User: My starting design is a minibinder against enoyl-CoA hydratase from Myxococcota. How does it sit?

Target: MTETRVKTDDLSGVRLLTLSRPEKKNAFDVTQAEQLWAAIEAADADDAVRVIAVTAEGDYFTGGADITIFRDFASLDPDSVKQVAGLYEPLRACTKPTVAILQGHCVGMGVTMLPSFDLVYAADHVTFTTPFVKIGLVQEYGSSHTLPRLIGLQRAKELLLRATPLDAQTAADWGLVTRLFPAATLREEALKIATELAGNPPGAVAQAKRLLDVGVMASFDEACRAEDDVLATRYGSPENVAAVTAILSRKKKA

Binder: MKRLKSYEIIKDMDVEDPNFLEVFEKFKKDLKEKGKEFVKKVDEYSEKISNSDISIEEYIEIQIKVYKMYSEINVELQSKLKKKEELEEKLKR

Folding the sequences together gives this model.
Amino acid sequence: MTETRVKTDDLSGVRLLTLSRPEKKNAFDVTQAEQLWAAIEAADADDAVRVIAVTAEGDYFTGGADITIFRDFASLDPDSVKQVAGLYEPLRACTKPTVAILQGHCVGMGVTMLPSFDLVYAADHVTFTTPFVKIGLVQEYGSSHTLPRLIGLQRAKELLLRATPLDAQTAADWGLVTRLFPAATLREEALKIATELAGNPPGAVAQAKRLLDVGVMASFDEACRAEDDVLATRYGSPENVAAVTAILSRKKKA
Amino acid sequence: MKRLKSYEIIKDMDVEDPNFLEVFEKFKKDLKEKGKEFVKKVDEYSEKISNSDISIEEYIEIQIKVYKMYSEINVELQSKLKKKEELEEKLKR
Repeated sequence: MTETRVKTDDLSGVRLLTLSRPEKKNAFDVTQAEQLWAAIEAADADDAVRVIAVTAEGDYFTGGADITIFRDFASLDPDSVKQVAGLYEPLRACTKPTVAILQGHCVGMGVTMLPSFDLVYAADHVTFTTPFVKIGLVQEYGSSHTLPRLIGLQRAKELLLRATPLDAQTAADWGLVTRLFPAATLREEALKIATELAGNPPGAVAQAKRLLDVGVMASFDEACRAEDDVLATRYGSPENVAAVTAILSRKKKA
Repeated sequence: MKRLKSYEIIKDMDVEDPNFLEVFEKFKKDLKEKGKEFVKKVDEYSEKISNSDISIEEYIEIQIKVYKMYSEINVELQSKLKKKEELEEKLKR
């Protein structure tokens, strides 16, 4: 019997995915990784879903890779461990906005996966710890690419080379976290933001997200050309017309 | 966990050595038993995570310790896989 590791709730166009193994600190075993990535793929394909939010139960968002992944001694294959830690593609491939709601502490993979979310909201007491170098390993999840671009090279080196805990305020100041909330209001405030985002035209949001993601690696001229190519398909589209019509209707009432 | 003596012998042993198969079978047996001990320790740490009120520092120390144990046994596991490949190449001839 496969245990449920990820709960799903729908709220006003937001699909909320909840890591639900708090007694194991929501650590990723193969089952949890498969359930989360399948849920993200399913949500991205579901026309009723506009925004995908991920949170967890308990005092951790996730403790990283589950140590029990090593229990299968007969198949102790380095690629098996990397499969759990390296399964970032559904999150990066997601066309809809993704929001992390960090109610609890983040360890290892729980930190290096964060730049792959579009928005990250955290409780003001949570900590971020990347202990890879302490055991002679290195960071994962594409974070050699994403962290320097998100928080700057020296701050990424401090986080990953020192491997000491980072507090929530510093994480927000550095840009690892988009915004902090008190623990008591985090879920409500983050879901309010996600719901507002879900109210925007989904096609335009998806293209805006894509342009930002590719623009990070592009020259200025390449970014402008990509924007122009997208706009050429958006002027007069059904979504463009519907959005303008809604705005004009609201102005008549004002 | 201690490095296996049978590993220290097999790691530099030629698959053509007349004693290779005997040493390799002992190495495989020793590694299987070491693997059971490793799994037992992992299960004990997993129980501690679930059943104890551990601090985040303790949680991270458990993660570090398990990764270190895995890294140590993985050296022996990779040697086993390499010697298995070498033996399979010999048998194709």

Expert: Its second helix lies along target Lys24, Ile67 and Arg71, while its third runs from target Tyr60 past Ile135 and Phe70 to Leu76. All structures and binding effects here are a model's predictions, not measurements. Residues belong to the binder unless I assign them to the target.

User: Is weaker binding predicted for a variant with phenylalanine 38 to tyrosine, tyrosine 45 to arginine and tyrosine 59 to leucine?

Expert: Yes, weaker binding is expected. Tyr59 hydrogen-bonds to the backbone of target Gly63 and touches target Val107. Leucine, lacking the ring and hydroxyl, does neither. Tyr38's new bond to the backbone of target Phe70 apparently cannot compensate.

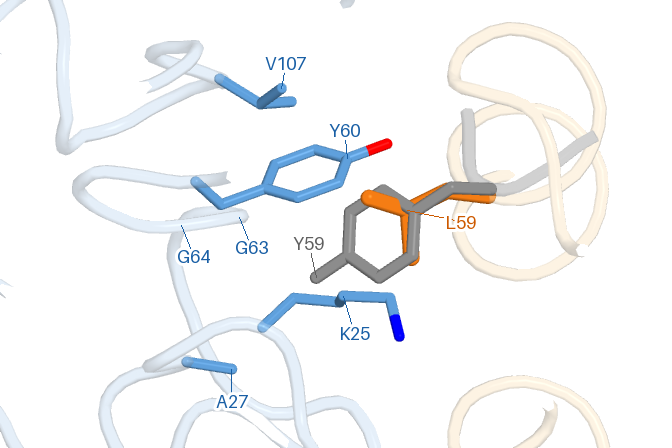
Tyrosine 59 to leucine near target Tyr60 and Gly63, with the old side chain gray, the new orange and target residues blue. Throughout, dashed lines are the polar contacts of just the one model drawn; only those that persist from model to model count as bonds in the text.

User: I'm worried aspartate 43 to tyrosine, serine 46 to tyrosine and tyrosine 70 to methionine might wreck predicted binding. Should I be?

Expert: Binding is predicted to worsen. Tyr46 gains hydrogen bonds to target Arg21 and Asp66, but losing serine's bonds to target Lys24 and Asp43's salt bridge with target Arg71 may cost more.

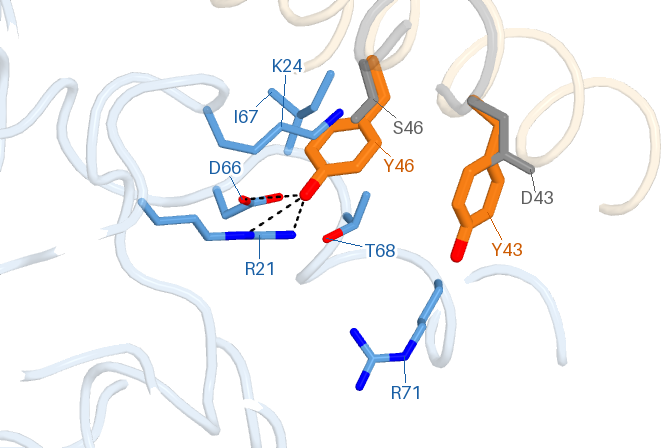
Serine 46 to tyrosine and aspartate 43 to tyrosine near target Lys24, Asp66 and Arg71.

User: Is combining phenylalanine 38 to glutamine, isoleucine 56 to threonine and tyrosine 59 to threonine neutral?

Expert: No, it's predicted to be very detrimental. No reliable pose emerges, but smaller polar side chains plausibly give up the packing against target Phe70, Tyr60 and His105.

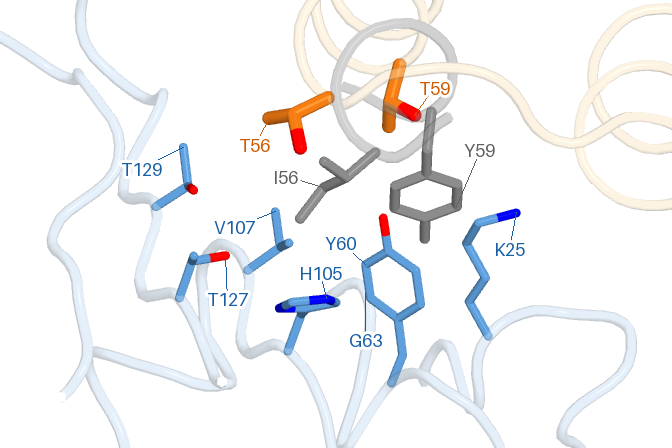
Tyrosine 59 to threonine and isoleucine 56 to threonine with target Tyr60 and His105.

User: Is weaker binding expected from serine 46 to aspartate, isoleucine 56 to valine and isoleucine 64 to leucine?

Expert: No, comparable binding is expected, so the start remains the incumbent. Asp46 forms a salt bridge with target Lys24, perhaps offset by repulsion from target Asp66. Val56 keeps isoleucine's partners, and Leu64 adds target Pro131.

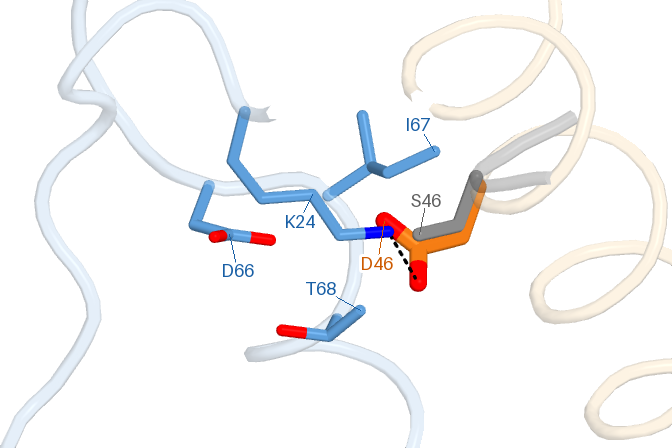
Serine 46 to aspartate near target Lys24 and Asp66.

User: Should I worry about leucine 31 to isoleucine, isoleucine 60 to tyrosine and isoleucine 62 to leucine?

Expert: Yes, predicted binding falls sharply. The new tyrosine at 60 loses isoleucine's contact with target Pro131, the binder shifts, and Gln63 loses its hydrogen bond to the backbone of target Ala65. The ring may be too bulky here.

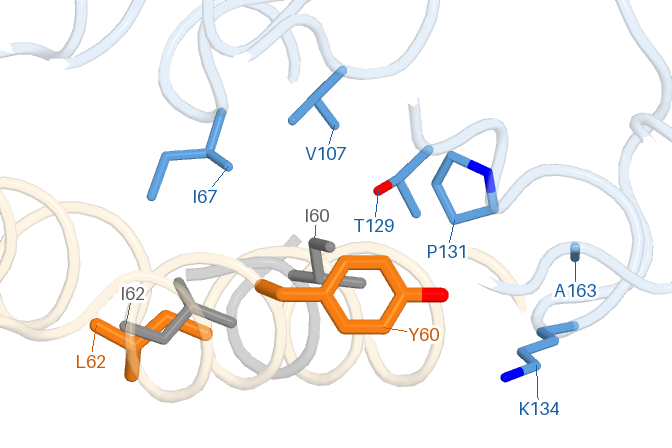
Isoleucine 60 to tyrosine and isoleucine 62 to leucine near target Ile67, Thr129 and Pro131.

User: Are serine 46 to glutamate, isoleucine 64 to alanine and tyrosine 67 to serine neutral together?

Expert: No, they're modelled as very harmful. Glu46 pairs with target Lys24 and Arg71, but Ala64 lets go of target Lys134, and Ser67 of target Phe70 and Ile135. The binder moves, possibly because that nonpolar support is gone.

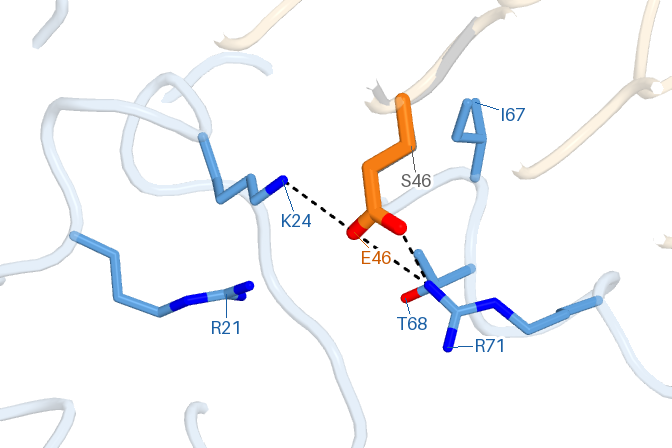
Serine 46 to glutamate near target Lys24 and Arg71.

User: Would tyrosine 45 to asparagine, isoleucine 56 to tyrosine and isoleucine 60 to leucine be expected to weaken binding?

Expert: Yes, much weaker binding is predicted. Tyr56 adds hydrogen bonds to target Thr127 and Thr129, but Leu60 trades target Thr129 and Pro131 for Val107. Isoleucine's branching may fit better at 60.

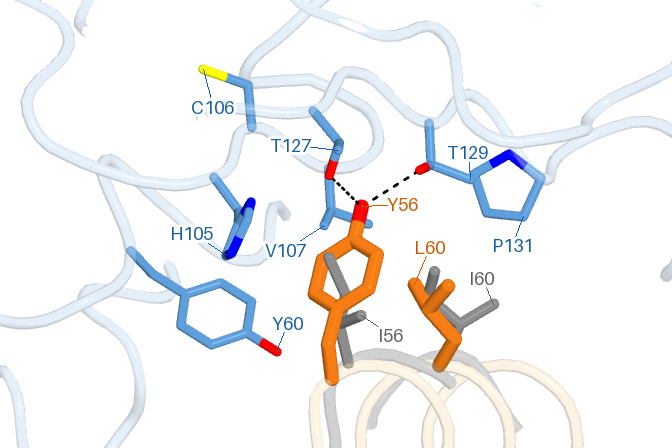
Isoleucine 56 to tyrosine and isoleucine 60 to leucine near target Val107, Thr127 and Thr129.

User: I'm uneasy about isoleucine 60 to lysine, isoleucine 62 to methionine and lysine 68 to isoleucine. Should I be?

Expert: Yes, binding is predicted to decline. Lys60 loses target Pro131, and Gln63's backbone bond disappears again. The other mutated residues make no lasting contact, so a charge replacing nonpolar packing at 60 is a plausible cause.

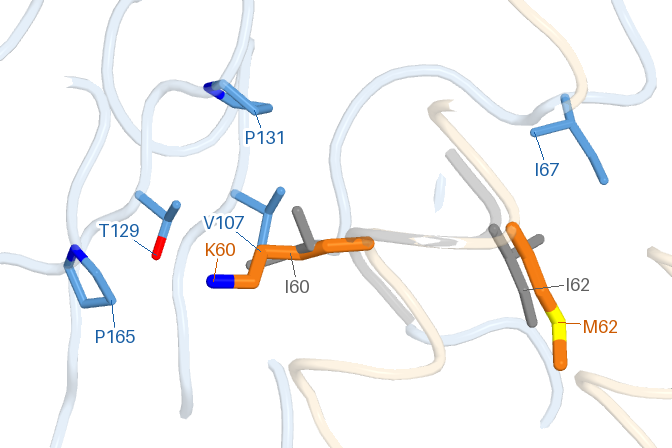
Isoleucine 60 to lysine and isoleucine 62 to methionine near target Ile67, Thr129 and Pro131.

User: Is a variant with aspartate 43 to glutamine, serine 46 to glutamine and tyrosine 59 to asparagine neutral?

Expert: No, computed binding is far poorer. The placement is too uncertain to read new contacts, though removing both the charge facing target Arg71 and the ring against target Tyr60 could explain it.

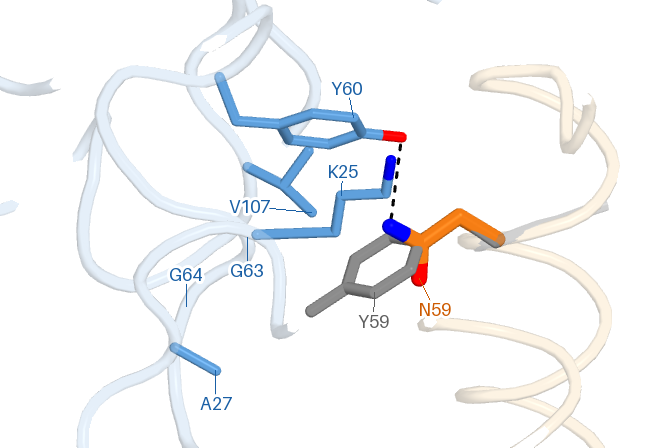
Tyrosine 59 to asparagine with target Lys25, Tyr60 and Gly63.

User: Would you anticipate a loss from serine 50 to methionine, isoleucine 56 to methionine and tyrosine 59 to tryptophan?

Expert: Yes, a large predicted loss, without a dependable pose. Methionine is a poor substitute for Ser50's hydrogen bond to target Lys24, and tryptophan lacks the hydroxyl of Tyr59, so aromatic bulk alone may not suffice.

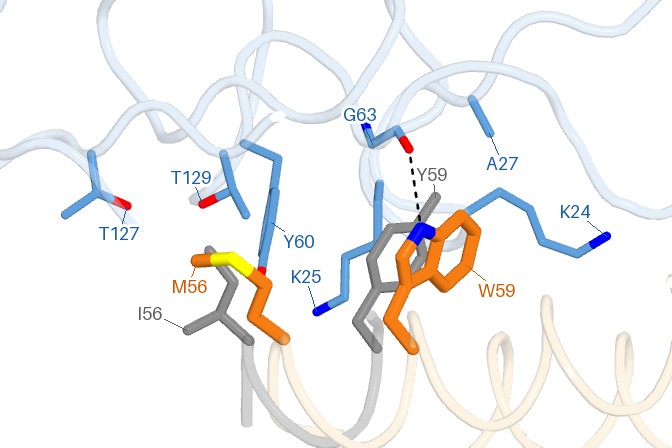
Tyrosine 59 to tryptophan and isoleucine 56 to methionine with target Lys25, Tyr60 and Gly63.

User: Should tyrosine 70 to isoleucine, isoleucine 73 to phenylalanine and leucine 77 to isoleucine worry me?

Expert: Yes, binding is predicted to worsen. Position 73 still meets target Phe73, but positions 70 and 77 both lose target Leu76, suggesting that the isoleucines cover this hydrophobic patch less well.

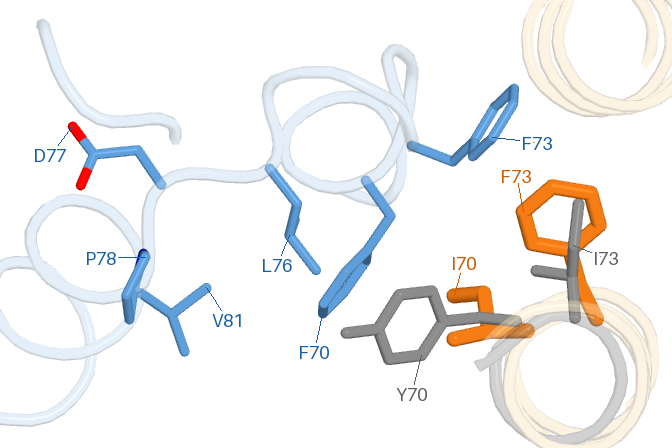
Tyrosine 70 to isoleucine and isoleucine 73 to phenylalanine near target Phe70, Phe73 and Leu76.

User: Are glycine 35 to isoleucine, serine 46 to aspartate and tyrosine 67 to arginine neutral?

Expert: No, they're predicted to be beneficial, and this variant becomes the incumbent. Where glycine only grazes target Phe73, Ile35 rests against target Ala74 and Ser75. Asp46 pairs with target Lys24, and Arg67 keeps target Phe70 and Ile135, presumably through its long aliphatic stem. Asp46 also appears in the neutral variant, hinting that the others matter, but no mutation is isolated.

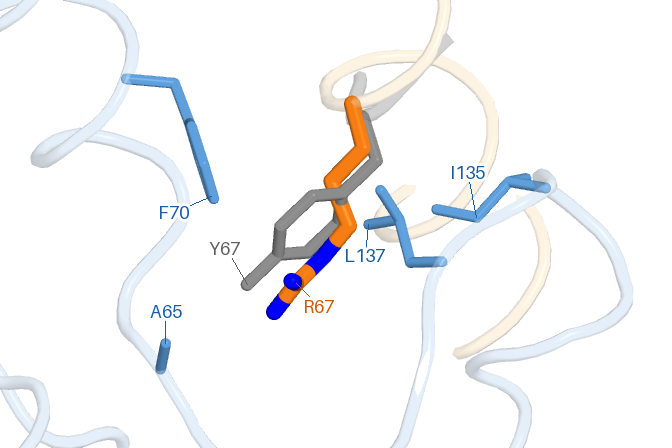
Tyrosine 67 to arginine near target Phe70, Ile135 and Leu137.

User: Would a variant with isoleucine 64 to leucine, isoleucine 73 to leucine and lysine 80 to tyrosine be predicted to bind less well than this incumbent?

Expert: No, better binding is expected, and all three carry forward. Leu64 extends from target Ile135 to Pro131 and Lys134. Unlike lysine, Tyr80 settles against target Leu76, as Leu31, Lys32 and Ile35 now do. Burying that leucine may drive the gain.

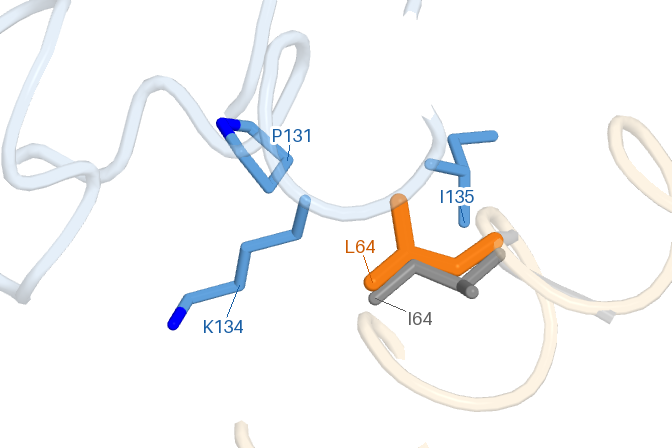
Isoleucine 64 to leucine near target Pro131, Lys134 and Ile135.

User: I'm worried about isoleucine 56 to arginine, arginine 67 to tryptophan and leucine 77 to tyrosine. Should I be?

Expert: Yes, predicted binding weakens. The new side chains add target Thr127, Ile69 and Pro78 respectively, while Phe38, Val42 and Gln63 each lose some packing. The contacts don't clearly explain the result.

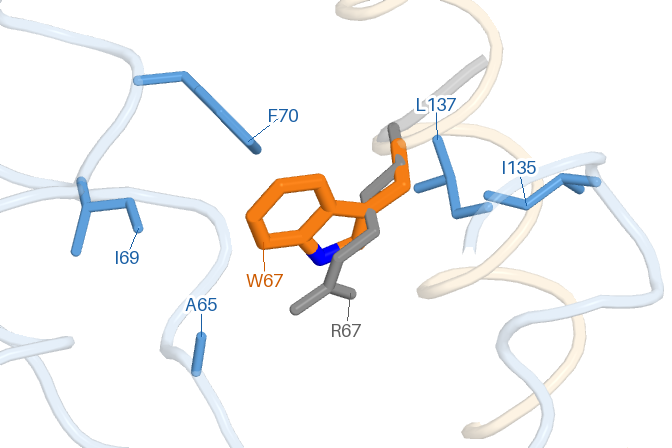
Arginine 67 to tryptophan near target Ile69, Phe70 and Ile135.

User: Is combining aspartate 46 to tryptophan, isoleucine 56 to valine and glutamine 63 to asparagine neutral?

Expert: No, it's predicted to be strongly detrimental. Trp46 forfeits the salt bridge with target Lys24, and Asn63, probably too short, misses the backbone of target Ala65. Val56 keeps its partners.

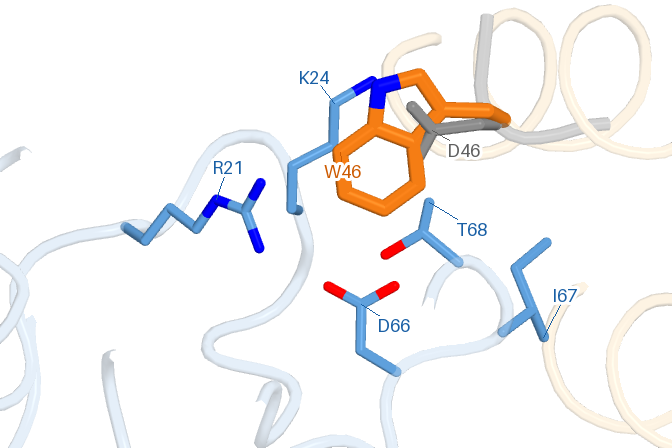
Aspartate 46 to tryptophan near target Lys24, Asp66 and Thr68.

User: Is weaker binding predicted with glutamine 63 to histidine, valine 66 to glutamate and serine 71 to valine?

Expert: Yes, far weaker binding is expected. His63 also lacks the bond to target Ala65. Glu66 loses target Phe70 and puts a probably unwelcome charge against target Ile67, while Val71 only brushes target Leu137.

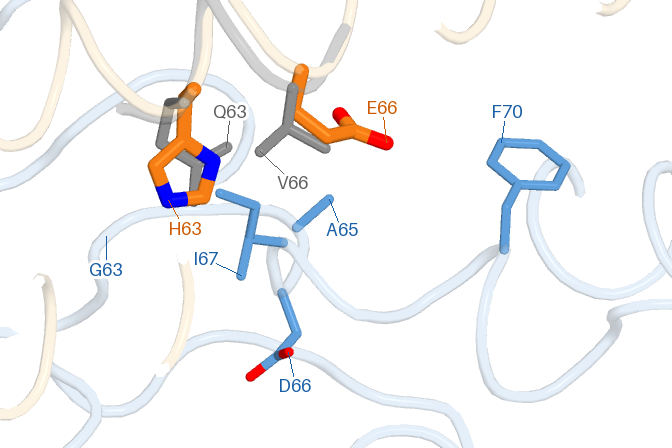
Glutamine 63 to histidine and valine 66 to glutamate near target Ala65, Ile67 and Phe70.

User: Should I fear lysine 28 to arginine, tyrosine 70 to phenylalanine and tyrosine 80 to leucine?

Expert: Yes, binding is predicted to suffer. The ring at 70 keeps target Phe70 and Phe73, but Leu80, Leu31 and Lys32 all lose target Leu76. Uncovering it is the likelier cause.

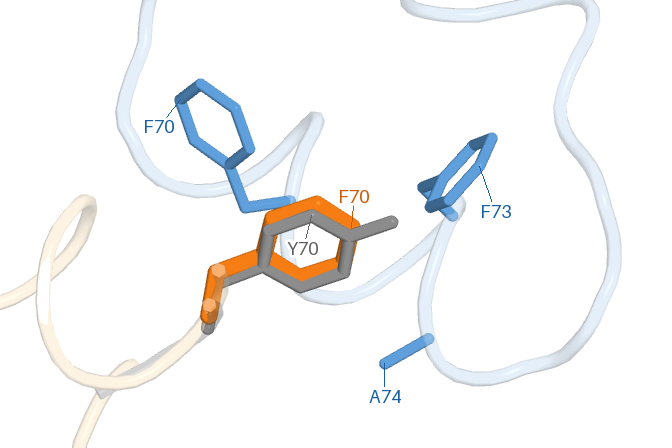
Tyrosine 70 to phenylalanine near target Phe70 and Phe73.

User: Which design comes out best?

Expert: The incumbent, predicted to bind far better than the start, with a confidently modelled interface. It carries glycine 35 to isoleucine, serine 46 to aspartate, isoleucine 64 to leucine, tyrosine 67 to arginine, isoleucine 73 to leucine and lysine 80 to tyrosine.

Its sequence: MKRLKSYEIIKDMDVEDPNFLEVFEKFKKDLKEKIKEFVKKVDEYDEKISNSDISIEEYIEIQLKVRKMYSELNVELQSYLKKKEELEEKLKR

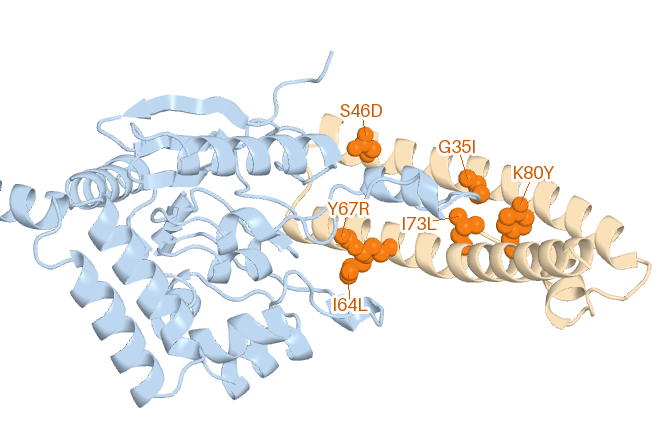
The final complex, with the target pale blue, the binder pale orange and side chains that differ from the start as orange spheres.

User: What does this target want from a binder?

Expert: Because mutations come in groups, each preference is an inference. The predictions favor Tyr59 and Gln63, which bond to the target backbone at Gly63 and Ala65. They favor aliphatic side chains at 56, 60, 64 and 66, against target Tyr60, Pro131, Ile135 and Ile67, and a long side chain at 67 and a ring at 70 against target Phe70. Asp43 suits target Arg71, and aspartate or serine at 46 suits target Lys24. Ile35 and Tyr80 help enclose target Leu76.

They disfavor replacing Tyr59, Ile60 or Gln63, putting large rings at 46, charging position 66, and shrinking 64 and 67 together.